# Antibody swaps against a halobacterial Amphi-Trp protein

The binder, an antibody Fv, covers a surface of helices, strands and loops on an Amphi-Trp domain-containing protein from Halobacteria. This surface mixes aromatic, small polar and charged side chains. All structures and binding effects here are predictions from computed interfaces, and none is measured.

Target: MTTDEDTTASAVTVSYRPATERVRQELQTPSYRGYLRKAQRGRVAVGDEWSEFVSCGCGTTEDVELRVERIEGGSAIGTETAFEFVSRTEPRA

Starting binder: VH: EVQLVESGGGLVQPGGSLRLSCAASGFTISNADMHWVRQAPGKGLEWVARIVPYSGSTRYADSVKGRFTISADTSKNTAYLQMNSLRAEDTAVYYCARIKIERHIPITYFDYWGQGTLVTVSS VL: DIQMTQSPSSLSASVGDRVTITCRASQDDIGKVSDLVAWYQQKPGKAPKLLIYWADTLQSGVPSRFSGSGSGTDFTLTISSLQPEDFATYYCQQFRNARWTFGQGTKVEIK

A model of the two together, with the target as the first chain:
Amino acid sequence: MTTDEDTTASAVTVSYRPATERVRQELQTPSYRGYLRKAQRGRVAVGDEWSEFVSCGCGTTEDVELRVERIEGGSAIGTETAFEFVSRTEPRA
Amino acid sequence: EVQLVESGGGLVQPGGSLRLSCAASGFTISNADMHWVRQAPGKGLEWVARIVPYSGSTRYADSVKGRFTISADTSKNTAYLQMNSLRAEDTAVYYCARIKIERHIPITYFDYWGQGTLVTVSS
Amino acid sequence: DIQMTQSPSSLSASVGDRVTITCRASQDDIGKVSDLVAWYQQKPGKAPKLLIYWADTLQSGVPSRFSGSGSGTDFTLTISSLQPEDFATYYCQQFRNARWTFGQGTKVEIK
């Protein structure tokens, strides 16, 4: 058994849609990052897509689509995994 | 005081239709995600549907998709469940429930429930 | 897809006993799980009442004899010293893949 499949990723880069300021702000909160580590616990691979949601701050939610773009330091999301969020923008020609 | 009061349950024949209401008080439903969860007599709980009244976004359990429609009227502070093509297995107490409110995290569990309304589907 | 299997389906216990109920979540093909697990108490003729959320966080107003633990696929509700008012049916619930999935329930009865 290789050690990479048994180890927690140190960081995961996730892209998000819709690319609104509200979504960006909620994804950055420590509380949301803690939630996401619990919601997406376990094996992770580049290209994984997660149908998630964020709090709007008023007691309701807003749907958000997440996609794993890069993984560092391991192959599983655990309690110490850090997230980096990037908006999905059109590729430059 | 948060309250959820379900109504509209009753006896209906297979293939029939019924509309449930969930009247909310003590909060504004446009500020919450609203759910229906059902429980067949002597059985466990089964999630049925969710609406985000602010956006109109909906989700359904596979067992009811295409037959049930969740909706909301924010001016009446009321959520609805339209149930069509009813089957015997839809017999249950139908609870209206609300997702727990937290400021910066999506909470995925129910902190307030109504008392339920019984739907019986039989010939 | 996601199934929550509780064990035991029922149990008999005495006041003062330590009671443990487990809930096992099925795992999807890619090895993904969710630690977003809640526990509810339901008494006959009543709506469920939230006890524990996020696997281990006690809901406000719930006695401290209730606790939750677990991660991955295995989750546990513990009642450290059973009280007369604790005889009820207990359900776990997981959020995963845009679905709310309940276990089948565990009935706790007086011995």
């Amino acid at each position: 058994m290789t050690t990479d499949e048994d180890t927690t990723a140190s960081a995961v880069t996730v892209s998000y849609r819709p690319a609104t300021e509200r979504v960006r702000q909620e994804l950055q909160t420590p509380s949301y990052r803690g939630y996401l580590r619990k919601a997406q616990r376990g094996r992770v691979a580049v290209g994984d897509e997660w149908s998630e949601f964020v709090s709007c701050g008023c007691g309701t939610t807003e749907d958000v689509e997440l996609r794993v773009e890069r993984i560092e330091g391991g192959s599983a999301i655990g309690t110490e995994t850090a997230f980096e969020f990037v908006s999905r923008t059109e590729p430059r020609a | 005081e948060v309250q959820l009061v379900e109504s509209g349950g009753g006896l209906v024949q297979p293939g029939g239709s019924l509309r449930l209401s969930c009247a909310a008080s003590g909060f504004t439903i446009s500020n919450a995600d609203m759910h229906w969860v059902r429980q067949a007599p002597g059985k466990g709980l089964e999630w049925v549907a969710r609406i985000v009244p602010y956006s109109g976004s909906t989700r359904y359990a596979d067992s009811v998709k295409g037959r049930f429609t969740i909706s909301a009227d924010t001016s009446k502070n009321t959520a609805y469940l339209q149930m069509n093509s009813l089957r015997a297995e839809d017999t249950a107490v139908y609870y209206c429930a609300r997702i727990k409110i937290e400021r910066h995290i999506p909470i995925t569990y129910f902190d307030y429930w109504g008392q339920g309304t019984l739907v019986t589907v039989s010939s | 897809d996601i199934q929550m299997t509780q064990s035991p389906s029922s149990l008999s216990a005495s006041v003062g006993d330590r009671v443990t109920i487990t809930c096992r979540a099925s795992q999807d093909d890619i090895g993904k799980v969710s630690d977003l697990v809640a526990w509810y108490q339901q008494k006959p003729g009543k709506a469920p009442k939230l006890l524990i959320y996020w696997a281990d966080t006690l809901q406000s107003g719930v006695p401290s004899r209730f606790s939750g633990s677990g991660s991955g696929t295995d989750f546990t509700l513990t009642i450290s010293s059973l009280q007369p008012e604790d005889f009820a049916t207990y359900y776990c619930q997981q959020f995963r893949n845009a679905r709310w999935t309940f276990g089948q329930g565990t009935k706790v009865e007086i011995k």

Numbering is sequential along each chain and follows no antibody scheme. Each trial is compared with the template, the best design so far, and its swaps carry forward only if predicted binding improves.

## Trial 1: heavy-chain p.Pro106Ser + light-chain p.Ile30Arg + p.Gly31Leu

Heavy-chain Pro106 nestles against target Tyr32, Tyr35 and Phe53, while light-chain Ile30 and Gly31 graze target Arg43. Suppose these swaps are introduced: what happens to binding?

Result: It is predicted to weaken. Light-chain Arg30 forms a salt bridge with target Asp48 and light-chain Leu31 meets target Arg43, but the serine holds no steady contact. Losing the aromatic packing may outweigh those gains.

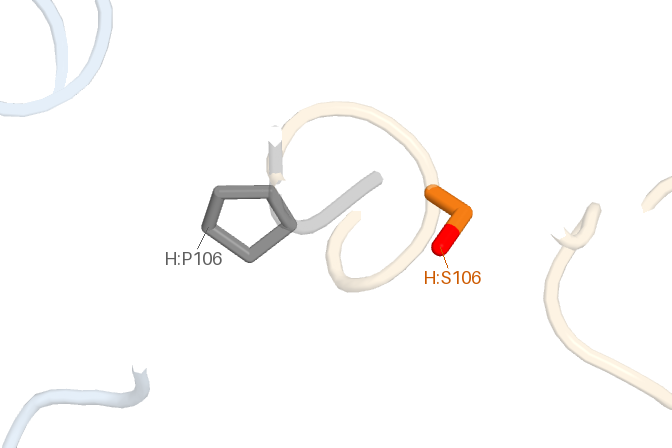
Heavy-chain p.Pro106Ser, with the old binder laid onto the new pose, shows the old side chain in gray and the new in orange; target residues, otherwise blue, are too distant to draw. These views use one predicted model apiece and draw its polar contacts as dashes; only those that persist from model to model count as bonds in the text.

## Trial 2: light-chain p.Ile30Leu

This CDR-L1 isoleucine only brushes target Arg43. Is the swap a help, a hindrance, or neither?

Result: Neither, by prediction. Leucine skims target Arg43 and Asp48, so one peripheral hydrophobic side chain probably serves as well as the other.

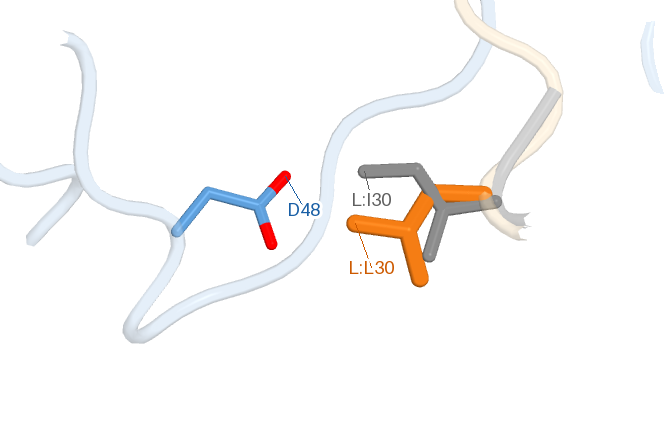
Light-chain p.Ile30Leu is shown with target Asp48.

## Trial 3: heavy-chain p.Ala32Leu

This CDR-H1 alanine lightly touches target Gly59 and Thr60. Does the swap make the binder stickier?

Result: No, it is predicted to be less sticky. Leucine makes the same faint contacts, which leaves the decline unexplained.

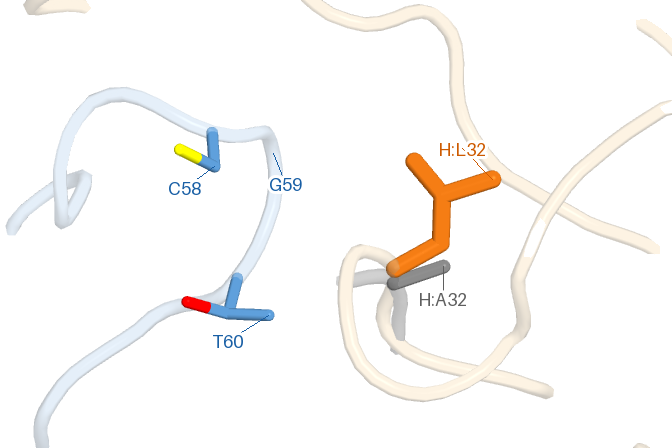
Heavy-chain p.Ala32Leu is shown with target Cys58, Gly59 and Thr60.

## Trial 4: heavy-chain p.Asn31Ser + p.Ala32Pro + light-chain p.Ser34Asn

Heavy-chain Asn31 and Ala32 skim the target around Gly59, and light-chain Ser34 grazes target Lys38 and Ala39. What would these swaps do to binding?

Result: Modelled binding weakens. The new serine and asparagine hydrogen-bond to the backbones of target Cys58 and Ala39, respectively. Such bonds may not repay the cost of displacing water, and proline could strain its loop.

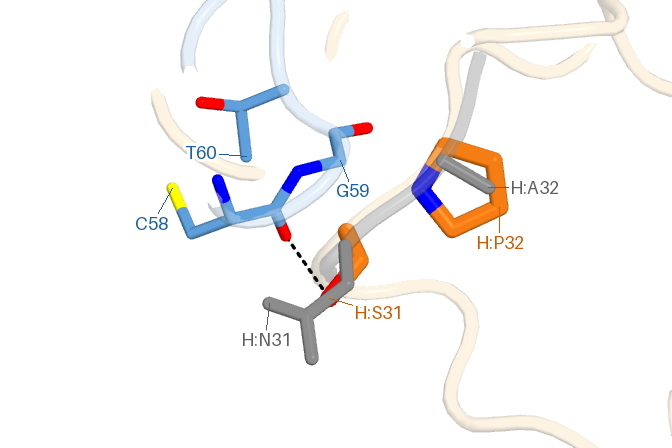
Heavy-chain p.Asn31Ser + p.Ala32Pro is shown with target Cys58, Gly59 and Thr60.

## Trial 5: heavy-chain p.Val52Asn + p.Ile101Gln + light-chain p.Asp35Gly

Heavy-chain Val52 brushes target Thr60 and Thr61, and heavy-chain Ile101 rests on target Gly59. Light-chain Asp35 makes a backbone bond with target Lys38 and a salt bridge with target Arg41. What is your verdict: help, hindrance, or neither?

Result: Neither, in the prediction. The asparagine hydrogen-bonds to both threonines and the glutamine lies against them, while glycine keeps only the backbone bond. The heavy-chain gains may offset the lost salt bridge.

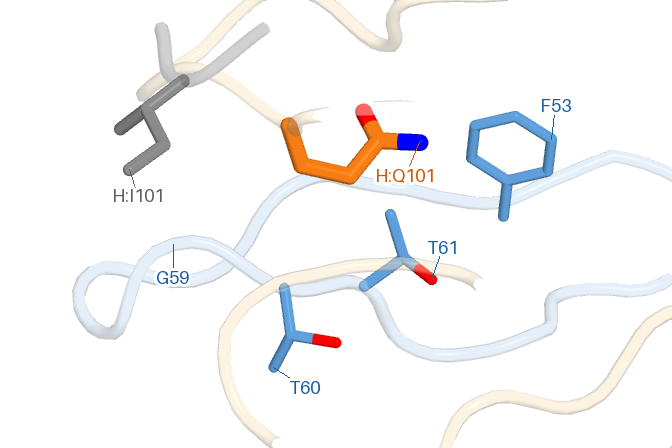
Heavy-chain p.Ile101Gln is shown with target Phe53, Gly59, Thr60 and Thr61.

## Trial 6: heavy-chain p.Asp33Trp + p.Glu102Leu + p.Arg103Pro

Heavy-chain Asp33 hydrogen-bonds to target Thr60 and Thr61. In CDR-H3, Glu102 and Arg103 bond through their backbones to target Ser55. Do the swaps make the binder stickier?

Result: Yes, it is predicted to be stickier, and this becomes the template. Tryptophan lies against target Phe53 and Thr61, still hydrogen-bonding to the latter. Leucine keeps its backbone bond, proline meets target Gly57, and heavy-chain His104 gains backbone bonds to target Ser31 and Ser55. Heavy-chain Arg50 loses its salt bridge to target Asp63. Aromatic packing and a stiffer loop may both contribute, but no swap is isolated.

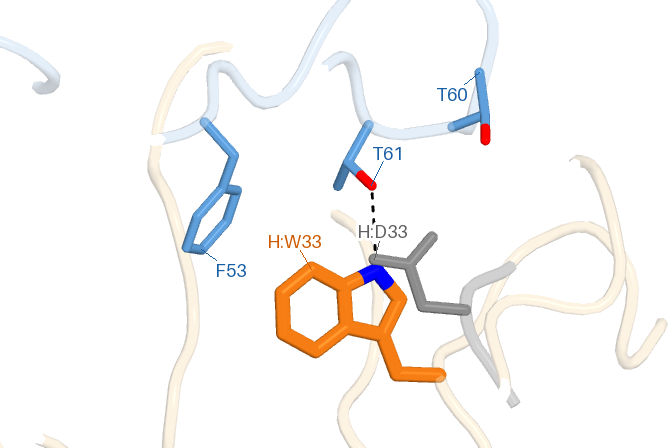
Heavy-chain p.Asp33Trp is shown with target Phe53, Thr60 and Thr61.

## Trial 7: heavy-chain p.Asn31Phe

This CDR-H1 asparagine just reaches target Gly59. Suppose phenylalanine replaces it: what happens to binding?

Result: Little change is predicted. The ring settles against target Gly59, which probably offers too little surface to matter.

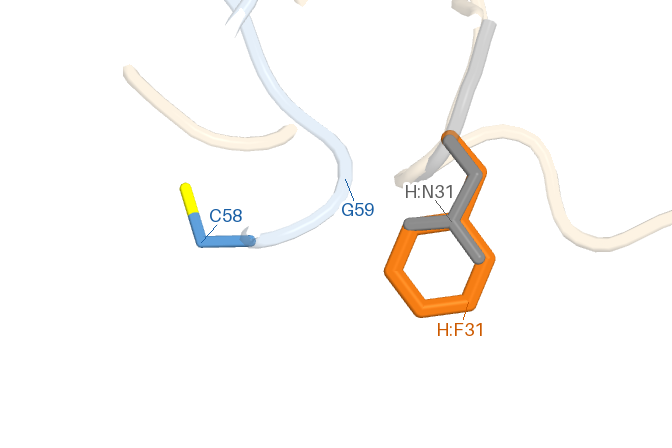
Heavy-chain p.Asn31Phe is shown with target Cys58 and Gly59.

## Trial 8: heavy-chain p.Ile105Leu + light-chain p.Val33Glu

Heavy-chain Ile105 grazes target Ser31 and Ser55. Light-chain Val33 rests against target Arg41, their backbones hydrogen-bonded. Are the swaps a help, a hindrance, or neither?

Result: A predicted help, and both join the template. Glutamate keeps valine's contacts and adds a salt bridge to target Arg41. Leucine stays marginal, though neighbouring heavy-chain Pro106 now meets target Ser55. Charge pairing is a plausible reason, but either swap could contribute.

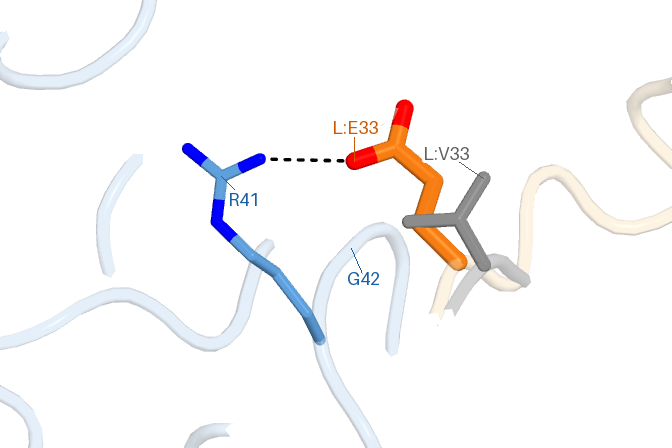
Light-chain p.Val33Glu is shown with target Arg41 and Gly42.

## Trial 9: light-chain p.Ser34Ile + p.Phe95Leu

Light-chain Ser34 skims target Lys38 and Ala39, while Phe95 in CDR-L3 presses against target Phe53. Do these swaps make the binder stickier?

Result: No, it is predicted to be far less sticky. No reliable pose emerges, so the new contacts are unknown. Crowding beside the target helix and loss of the aromatic pairing are only possibilities.

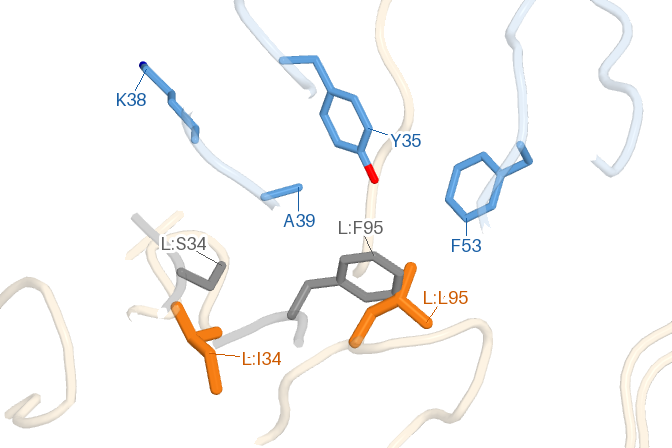
Light-chain p.Ser34Ile + p.Phe95Leu is shown with target Tyr35, Lys38, Ala39 and Phe53.

## Trial 10: light-chain p.Ala98Leu

This CDR-L3 alanine scarcely reaches target Ser51. Suppose leucine takes its place: what happens to binding?

Result: It is predicted to improve, and the swap enters the template. Leucine covers target Ser51 and Glu52, probably filling space that alanine leaves open. Heavy-chain Arg50 and Arg59 also gain salt bridges to target Asp63 and Glu65, respectively, suggesting a better overall seating.

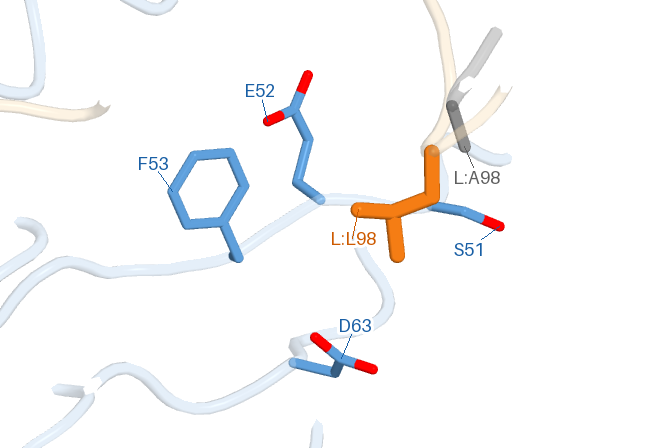
Light-chain p.Ala98Leu is shown with target Ser51, Glu52, Phe53 and Asp63.

## Trial 11: heavy-chain p.Pro103Thr + light-chain p.Gly31Trp + p.Ser34Trp

Heavy-chain Pro103 rests on target Gly57. Light-chain Gly31 shares a backbone bond with target Arg43, and light-chain Ser34 brushes target Lys38, Ala39 and Arg41. Your verdict: help, hindrance, or neither?

Result: A large predicted hindrance. The tryptophans reach target Gly42 and Ala39, but glycine's backbone bond and proline's packing vanish, as does the bond from heavy-chain Leu102 to target Ser55. Added bulk and a looser CDR-H3 may together disturb the fit.

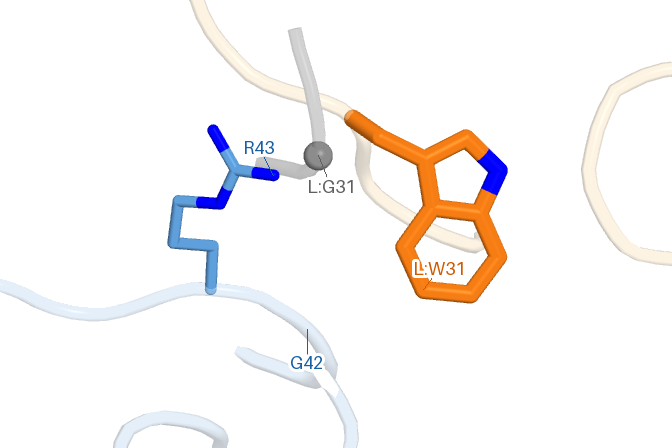
Light-chain p.Gly31Trp is shown with target Gly42 and Arg43.

## Trial 12: heavy-chain p.Leu105Met + light-chain p.Gly31Tyr + p.Phe95Tyr

Heavy-chain Leu105 grazes target Ser55, light-chain Gly31 bonds to target Arg43, and light-chain Phe95 meets target Phe53. Is the binder stickier after these swaps?

Result: No, about equally sticky in the model. Methionine remains marginal, light-chain Tyr31 finds no lasting contact, and light-chain Glu33 loses its backbone bond to target Arg41. A hydrogen bond from light-chain Tyr95 to target Glu52 may compensate.

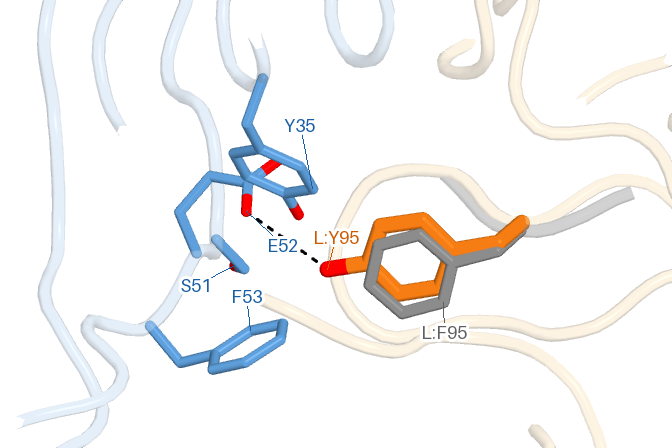
Light-chain p.Phe95Tyr is shown with target Tyr35, Ser51, Glu52 and Phe53.

## Trial 13: light-chain p.Ser34Asn + p.Phe95Tyr

Light-chain Ser34 sits loosely beside target Ala39, and light-chain Phe95 leans on target Phe53. What would happen to binding with both replaced?

Result: It is expected to weaken. Asparagine bonds to the backbone of target Ala39, but light-chain Asp35 loses its packing against target Arg41. Tyrosine makes only glancing contacts this time. Since it is tolerated in trial 12, suspicion leans toward the asparagine.

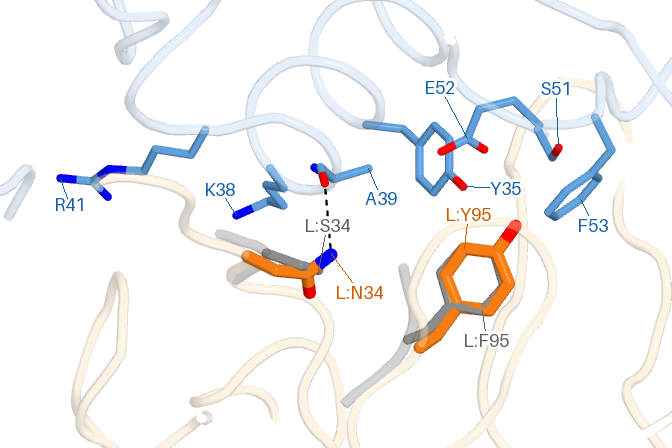
Light-chain p.Ser34Asn + p.Phe95Tyr is shown with target residues including Ala39, Arg41, Glu52 and Phe53.

## Trial 14: heavy-chain p.Pro106Met + light-chain p.Leu36Tyr

Heavy-chain Pro106 contacts target Tyr32, Tyr35 and Phe53, and light-chain Leu36 lies along target Tyr35, Lys38 and Ala39. Do the swaps help, hinder, or do neither?

Result: Neither, as computed. Both replacements keep the same partners, suggesting that these sites accept larger side chains that preserve the hydrophobic packing.

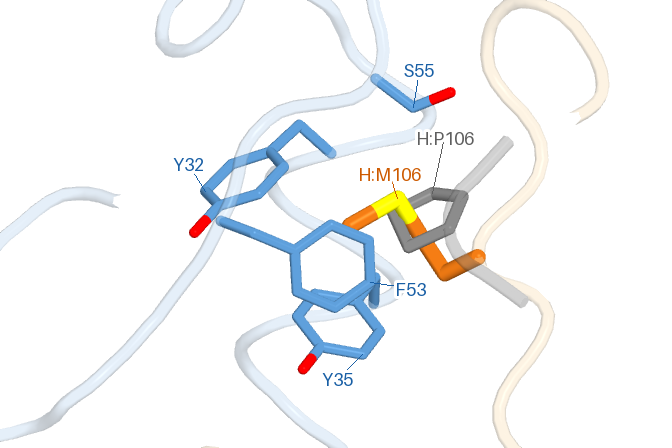
Heavy-chain p.Pro106Met is shown with target Tyr32, Tyr35, Phe53 and Ser55.

## Trial 15: heavy-chain p.Pro106Val + light-chain p.Ser34Asn + p.Leu98Ala

Heavy-chain Pro106 spans the target's aromatic patch, light-chain Ser34 skims its helix, and light-chain Leu98 covers target Ser51 and Glu52. Do the swaps make the binder stickier?

Result: No, far less sticky by prediction. Valine retains only target Phe53, alanine has no stable partner, and the salt bridges to target Asp63 and Glu65 disappear. Asparagine again bonds to target Ala39. Lost packing at separate sites probably adds up.

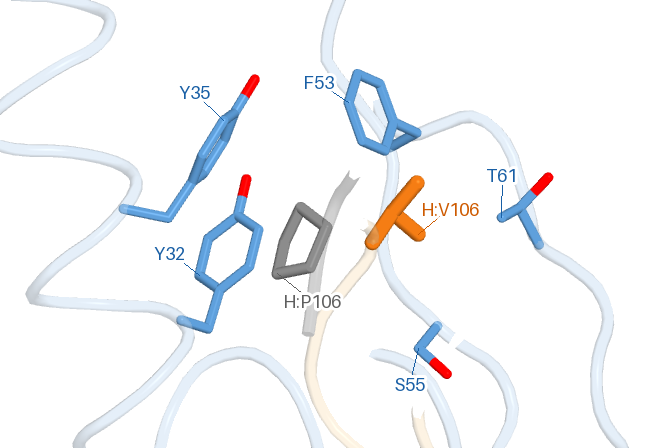
Heavy-chain p.Pro106Val is shown with target Tyr32, Tyr35, Phe53, Ser55 and Thr61.

## Trial 16: heavy-chain p.His104Phe + light-chain p.Ser34Asn + p.Leu36Gln

Heavy-chain His104 hydrogen-bonds to target Glu26 and, through its backbone, to target Ser31 and Ser55. Light-chain Ser34 brushes the target helix that light-chain Leu36 presses against. Suppose all are swapped: what happens to binding?

Result: It is predicted to weaken. Phenylalanine holds no steady contact, and asparagine and glutamine only graze the helix. Phenylalanine lacks histidine's ring nitrogens and glutamine is more polar than leucine, so both may suit their sites poorly.

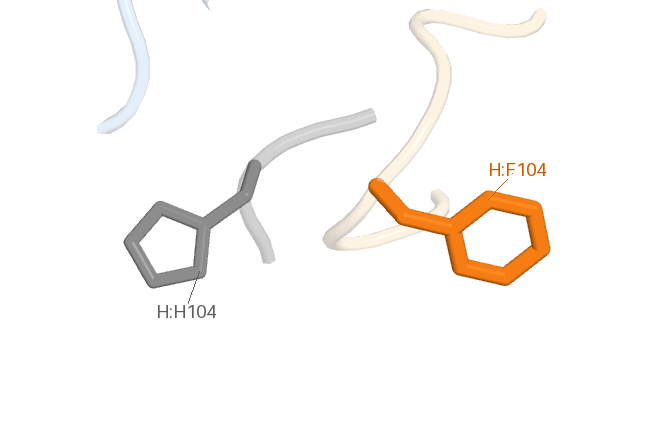
Heavy-chain p.His104Phe is shown with the old binder laid onto the new pose and no target residue near enough to draw.

## Trial 17: light-chain p.Ser34Arg

This CDR-L1 serine lightly touches target Lys38, Ala39 and Arg41. Is arginine a help, a hindrance, or neither?

Result: A predicted hindrance. Arginine finds no stable partner, light-chain Lys32 loses its salt bridge to target Asp48, and light-chain Asp35 and Leu36 lose contacts with target Lys38. Charge repulsion is possible, but size better fits the pattern, since designs with uncharged asparagine, isoleucine or tryptophan here also decline.

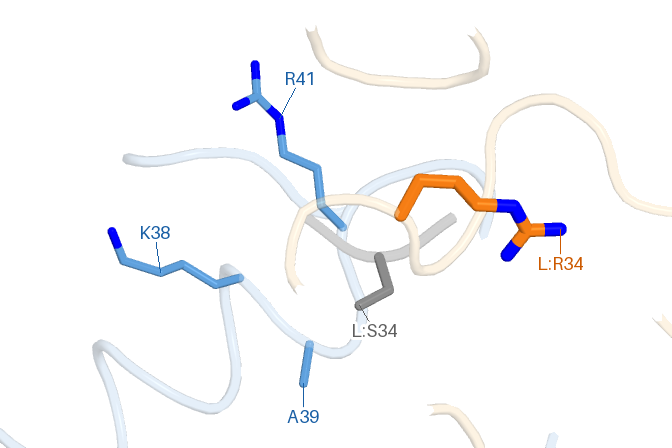
Light-chain p.Ser34Arg is shown with target Lys38, Ala39 and Arg41.

## The final design

The best design is the template from trial 10, predicted to bind far better than the start, with a confidently modelled interface. It carries heavy-chain p.Asp33Trp + p.Glu102Leu + p.Arg103Pro + p.Ile105Leu and light-chain p.Val33Glu + p.Ala98Leu.

Final binder: VH: EVQLVESGGGLVQPGGSLRLSCAASGFTISNAWMHWVRQAPGKGLEWVARIVPYSGSTRYADSVKGRFTISADTSKNTAYLQMNSLRAEDTAVYYCARIKILPHLPITYFDYWGQGTLVTVSS VL: DIQMTQSPSSLSASVGDRVTITCRASQDDIGKESDLVAWYQQKPGKAPKLLIYWADTLQSGVPSRFSGSGSGTDFTLTISSLQPEDFATYYCQQFRNLRWTFGQGTKVEIK

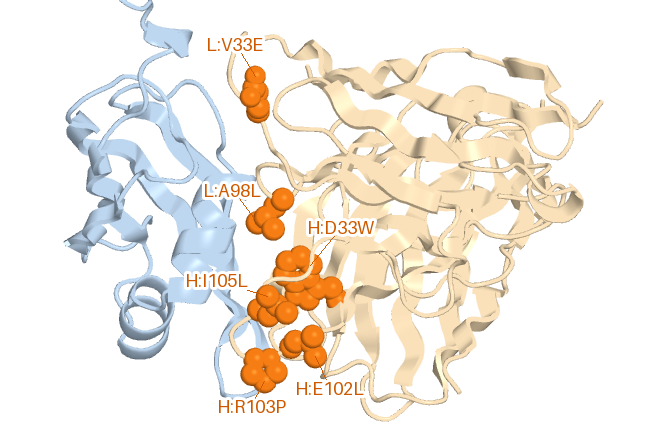
The whole final complex shows the target in pale blue, the binder in pale orange, and side chains that differ from the start as orange spheres.

## What this target wants

The predictions favor hydrophobic cover for target Tyr32, Tyr35 and Phe53. The heavy chain supplies Trp33, Thr108 and Pro106, where methionine is tolerated. The light chain supplies Leu36 and Phe95, with tyrosine tolerated at each in some combinations. Nearby, light-chain Leu98 against target Ser51 and Glu52 is the only improvement traced to a single swap.

Around this core, they favor matched polar groups. Heavy-chain His104, following Leu102 and Pro103, bonds to target Glu26, Ser31 and Ser55. Heavy-chain Arg50 and Arg59 pair with target Asp63 and Glu65. Acidic light-chain Glu33 and Asp35 flank target Arg41, although only the aspartate keeps its salt bridge in the final model.

The predictions disfavor enlarging light-chain Ser34 or heavy-chain Ala32, even though both scarcely contact the target. On the weaker evidence of combined swaps, they also disfavor serine or valine at heavy-chain 106, phenylalanine at heavy-chain 104, glutamine at light-chain 36 and leucine at light-chain 95.